Reshaping a minibinder against a DUF3168 domain-containing protein

The starting design was a helical binder of 80 residues that laid its first and fourth helices across strands and loops of a DUF3168 domain-containing protein from Sphingomonadaceae. All structures and effects on binding described here were computed, and none was tested by experiment.

Target sequence: MRLGGGLARLVRQLSDRAGAQPIVEQLRSTPWHSITFSGARHDIVLRFAGDEAADHAAAMADGLDYAEFDLGAHILADIAIARQSTADDGSIIVTLEALILESD

Starting binder: SREEEKERAFREGKMFLVEQTDKLAEPFLRGGATEDDLRQALLEIFEKKAPDIFQIVVSDPELAKKIKNFISQLAEQVYQ

Here is the predicted structure of the unmutated complex.
């Protein structure tokens, strides 16, 4: 699955930026097309648990709009944090939206 | 803020370039233009058609580098 490859790389690299492995609560992808490009928009919901959850979420978010990701042949055309919240247990829930253009 | 303005310009610039690539890809391929021709045309069109965004992006050397890399990725995908 081509969408899974680029998305999987993105989530891995988001975890690296955070310095911790989040719980991936939701990955939802909607096909996206233009005249030239095919790809998908992705909603990514990540949960950071533990005493340093806020620090991990902040590290992931720092400079995100400028961040370079290695998605192989895929292109990250857009990424943004749509929402962030704190759960009752202190976990940080981050929802990201991304547009990934596929090769071919 | 200035940082927010640069972030918005960078994101808008990338989507503008995707849109322009949609318009240019088929004519460039049909006309026998090279990948480098498309890359250069995208940069020129960015400056000419979206000058406010362009100036904000190129005023920051790191963003200028990143936008040139993005243009290269788009052009490469067209000729792939």

Along helix 1, the binder's F10 rested against target D65 and Y66, R11 formed a salt bridge with target D78, and D22 hydrogen-bonded to target S34 and T36. From helix 4, F70 lay against target I75 and A77. Both helices met target F37, through V18, T21, L74 and Q77. Each trial modified the best design so far, called the parent.

The first trial examined Q80L, and predicted binding was about the same. The glutamine at the binder's tail had hydrogen-bonded to target S103, which leucine only grazed. That bond seemed to be worth little, as is common at exposed chain ends, and the parent was kept.

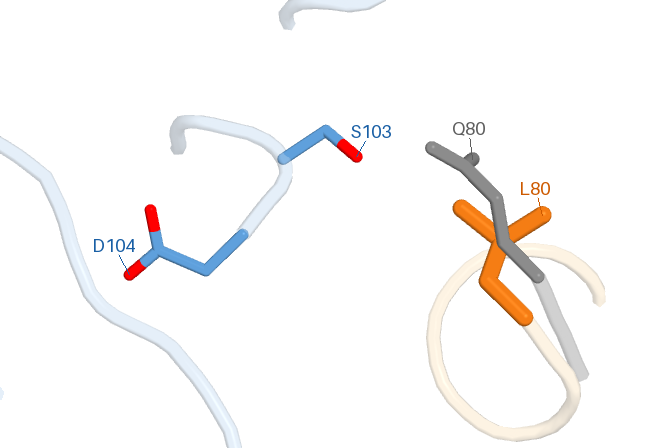
Q80L beside target S103 and D104, with the old side chain in gray, the new one in orange and target residues in blue. In every panel, a dashed line is a polar contact in that particular model; a bond that most other predictions lack is treated as absent in the text.

Once L63K and Q73V were in the sequence, predicted affinity was lower. These helix 4 positions had rested against target Y66 and I75, respectively, and the variant could not be placed reliably. Lysine put a charge at a hydrophobic contact, while valine is a poor helix former, so either replacement could have been responsible.

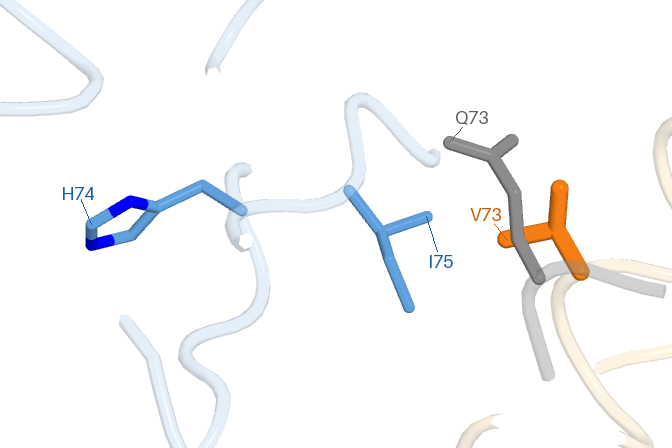
Q73V with target H74 and I75.

Carrying N69Q, the binder was expected to attach about as firmly as the parent. Asparagine at this helix 4 position had only brushed target E68, and the longer glutamine did the same. The added reach found no new partner, and the replacement was dropped.

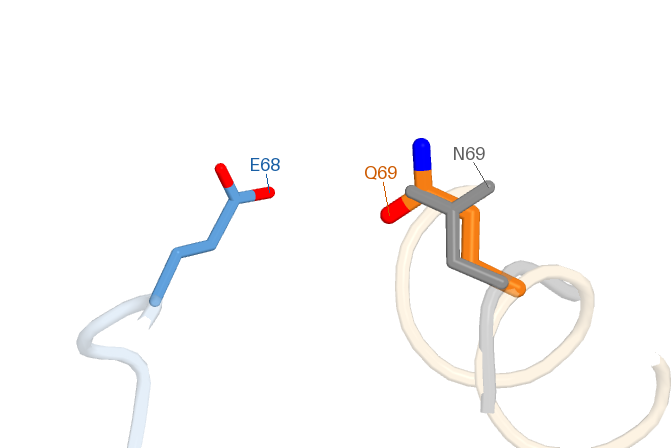
N69Q next to target E68.

When L74K was introduced into the parent, modeled binding was greatly weakened. The leucine on helix 4 had sat against target F37, and no dependable bound arrangement emerged with lysine. A likely reason was the cost of drawing a charged group out of water into a hydrophobic part of the interface.

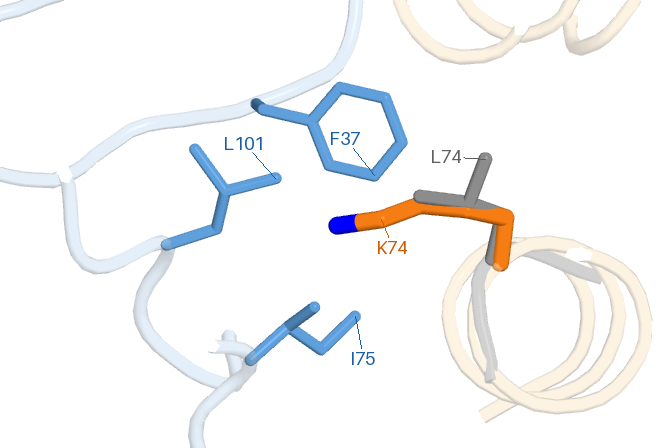
L74K, with the variant laid onto the earlier design's pose, near target F37, I75 and L101.

According to the prediction, the variant with V18I and Q77K bound much like the parent. Isoleucine on helix 1 preserved valine's contact with target F37. Lysine on helix 4 still leaned on target F37 and I75 but lost glutamine's hydrogen bond to the backbone of target E102. Elsewhere, binder K14 gained a bond to the backbone of target A77. Gain and loss may have balanced, and neither replacement was kept.

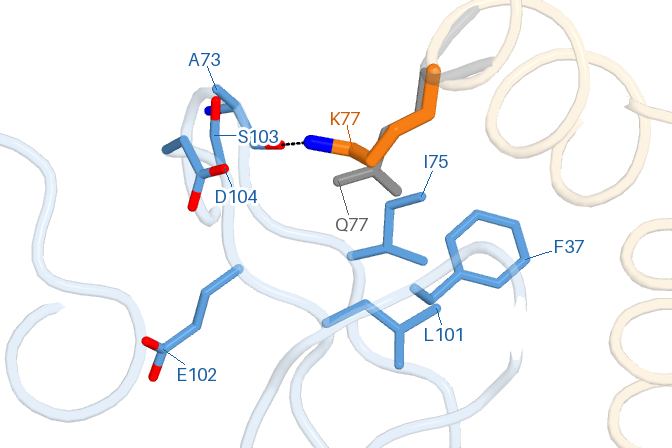
Q77K among target F37, I75, L101 and E102.

The next trial examined Q73M, which left computed binding essentially unaffected. Methionine lay against target I75 as glutamine had, while binder Q77 lost its bond to the backbone of target E102. A more hydrophobic side chain at this point on helix 4 offered no evident advantage, so the parent stayed.

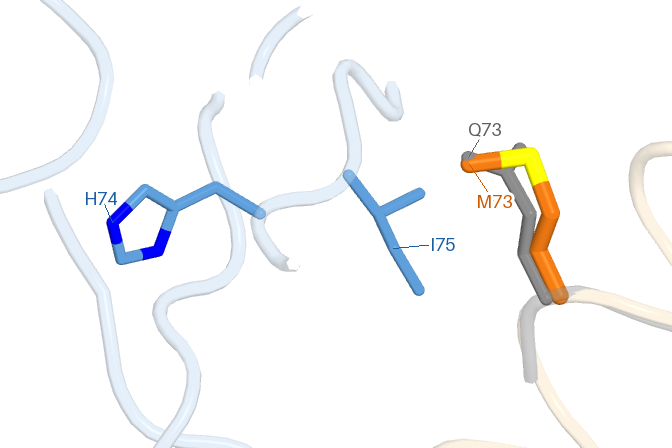
Q73M alongside target H74 and I75.

With E7A and D22Q in helix 1, predicted affinity fell. The variant's placement was uncertain, leaving only the old contacts as a guide. Alanine removed a negative charge near target D65, but also most of a side chain that had touched target D65 and Y66. Glutamine changed the length and charge of the residue bonded to target S34 and T36. The trial could not separate these effects.

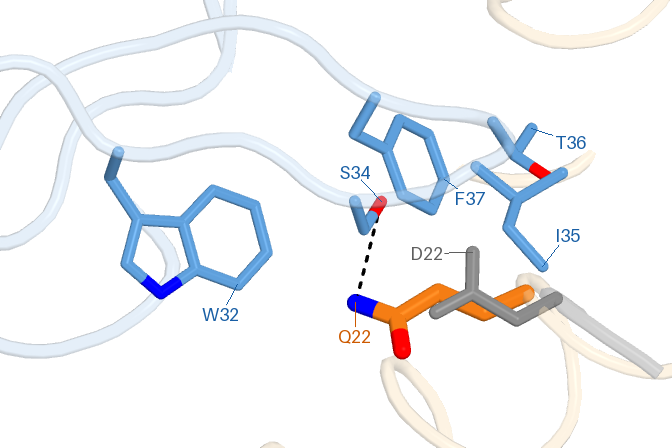
D22Q with target S34, I35, T36 and F37.

Carrying L63M, the binder was predicted to hold on with about equal firmness. Methionine took over leucine's contact between helix 4 and target Y66, and binder R11 came to touch target D65. A flexible hydrophobic side chain appeared to be an adequate substitute, but it was not carried forward.

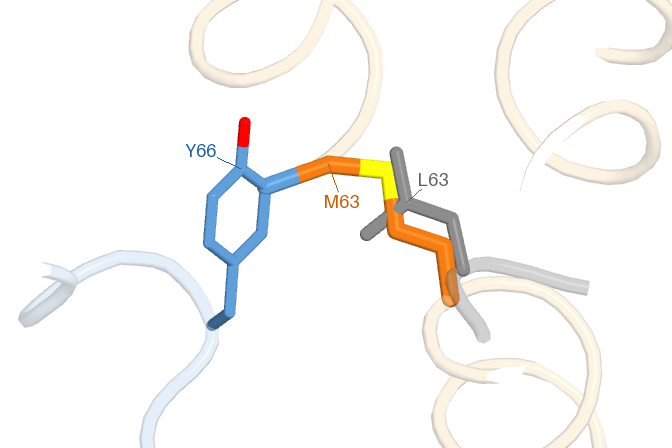
L63M beside target Y66.

When D22K was introduced, computed binding was weakened. The aspartate on helix 1 had nestled against target I35 and hydrogen-bonded to target S34 and T36, including the latter's backbone. Lysine, which gave no trustworthy complex, is longer and donates hydrogen bonds where aspartate accepts them. Together with the earlier variant containing D22Q, this suggested that the target loop preferred a short, negatively charged acceptor.

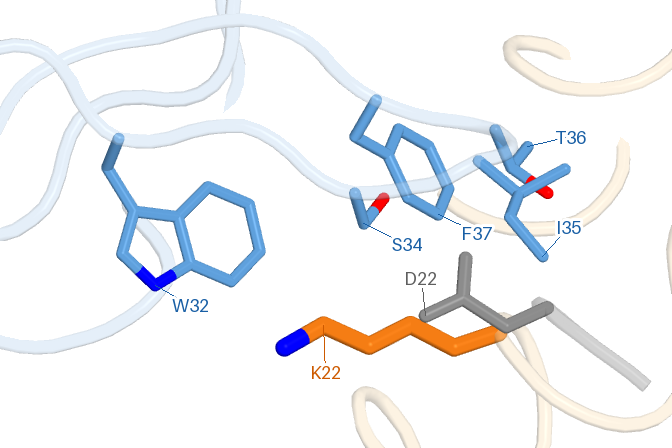
D22K near target S34, I35, T36 and F37.

According to the prediction, the F10L variant bound worse than the parent. Phenylalanine on helix 1 had pressed against target D65 and Y66, and the leucine variant had no well-defined position on the target. Hydrophobic character alone was apparently insufficient, perhaps because leucine lacked the ring's reach and flat face.

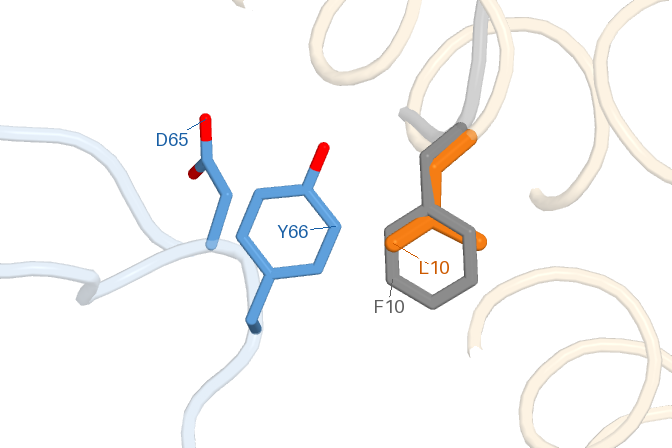
F10L with target D65 and Y66.

Another trial examined L74F, and modeled binding was diminished. Leucine had fitted against target F37, whereas the contacts of phenylalanine could not be established. The ring may have been too bulky for the space. Since lysine had also fared poorly, this helix 4 position seemed sensitive to shape as well as charge.

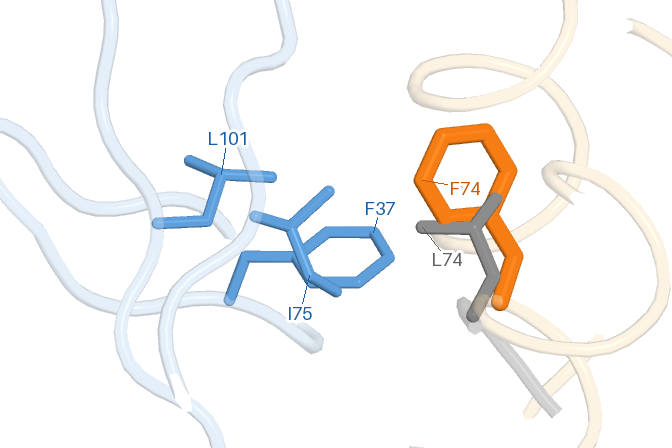
L74F among target F37, I75 and L101.

Once K14R was in the sequence, predicted affinity was much higher. Lysine on helix 1 had only skimmed target D65, L76 and A77, but arginine hydrogen-bonded to the backbone of target D65. Binder R11 also settled against that residue, while binder K66 lost its packing against target Y66. Arginine kept the positive charge, so the benefit probably came from its longer reach and broad guanidinium group, which is well suited to backbone carbonyls. This variant became the parent.

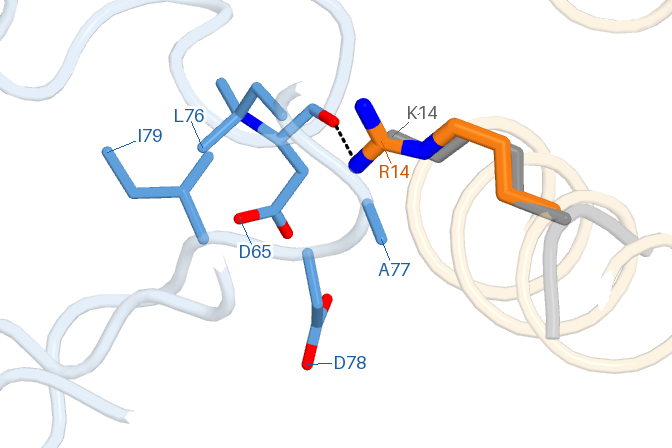
K14R with target D65, L76, A77 and D78.

Carrying K66N as well, the binder was expected to attach far more firmly. The local contacts on helix 4 did not explain this, since asparagine, like lysine, bonded to the backbone of target Y66 and touched target E68. The gains appeared on helix 1, where R11 reached target A80, and R14 bonded to the backbone of target L76 and lay against target A77. The shorter side chain may have let the binder seat itself more closely. K66N joined the parent.

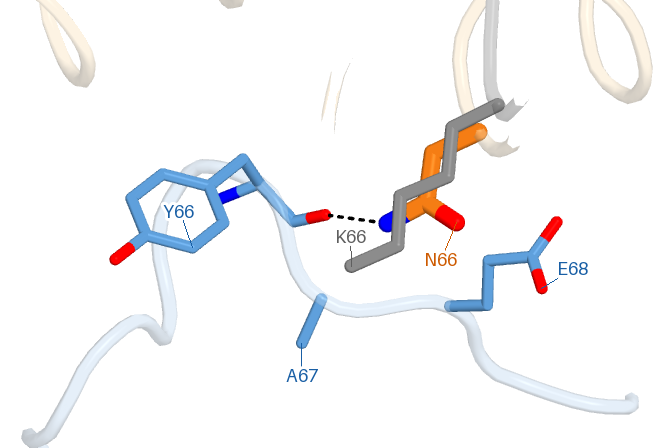
K66N beside target Y66, A67 and E68.

When L63I was introduced into this parent, predicted binding was weakened. Isoleucine still met target Y66, but the neighboring binder residue E62 no longer did. Unlike leucine and the methionine tolerated earlier, isoleucine branches next to the backbone, which may have disturbed this stretch of helix 4. Leucine was retained.

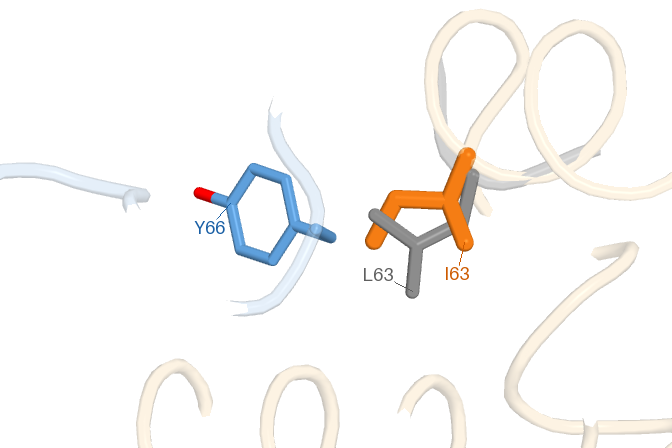
L63I next to target Y66.

According to the prediction, the variant with R14K and N66E bound far worse than the parent. No reliable complex was obtained. Returning to lysine removed the arginine that had bonded to the backbone of target D65, L76 and A77, while glutamate put a negative charge where asparagine had touched target E68. Both were plausible causes, and both replacements were discarded.

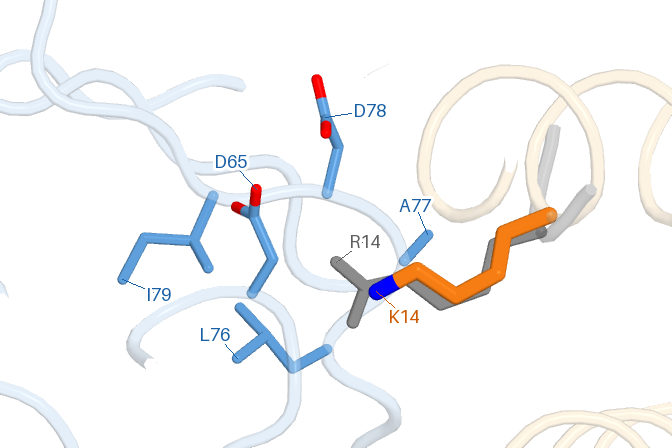
R14K with target D65, L76, A77 and D78.

A further trial examined E7S together with Q77M, and computed binding was enhanced. Serine on helix 1 kept contact with target D65 without glutamate's like charge, although neither it nor binder E3 now packed against target Y66. Methionine on helix 4 gave up the hydrogen bond to the backbone of target E102, but extended its packing from target F37 and I75 to L101 and E102. Reduced repulsion, broader packing or both may have helped, and the pair was kept.

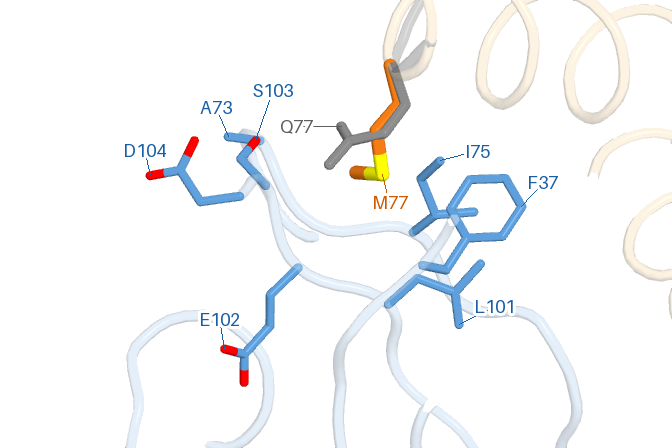
Q77M among target F37, I75, L101 and E102.

The best design overall carried E7S, K14R, K66N and Q77M. It was predicted to bind far better than the starting design, and its interface was modeled with confidence.

Final binder: SREEEKSRAFREGRMFLVEQTDKLAEPFLRGGATEDDLRQALLEIFEKKAPDIFQIVVSDPELAKNIKNFISQLAEMVYQ

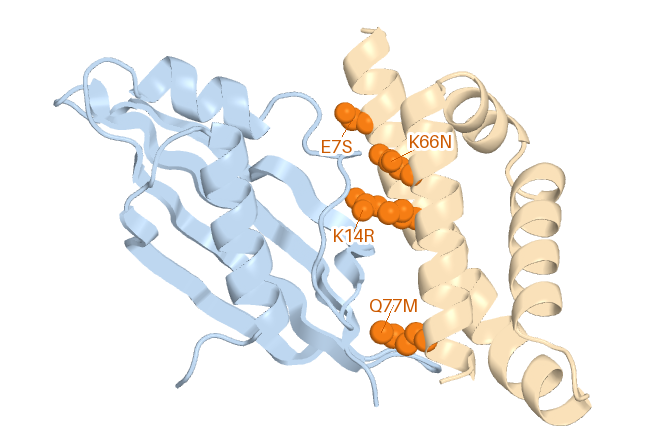
The final complex, with the target in pale blue, the binder in pale orange and side chains that differ from the start as orange spheres.

Against this target, the predictions most clearly favored arginine at binder position 14, bonding to the backbone of target D65, L76 and A77, and a short, neutral asparagine at position 66. They also favored keeping an aromatic ring at position 10 against target Y66, aspartate at 22 for target S34 and T36, and leucine at 74 against target F37. Serine at 7 and methionine at 77 were favored as a pair. Binder R11 and F70 stayed in the interface throughout but were never varied, while the single replacements at 69, 73 and 80 made little difference.

The predictions argued against lysine at binder positions 22 and 74, a bulky ring at 74, the smaller leucine at 10, and isoleucine at 63, where leucine or methionine was accepted. Acidic side chains facing target D65 or E68 also looked best avoided, although that inference rested only on paired replacements.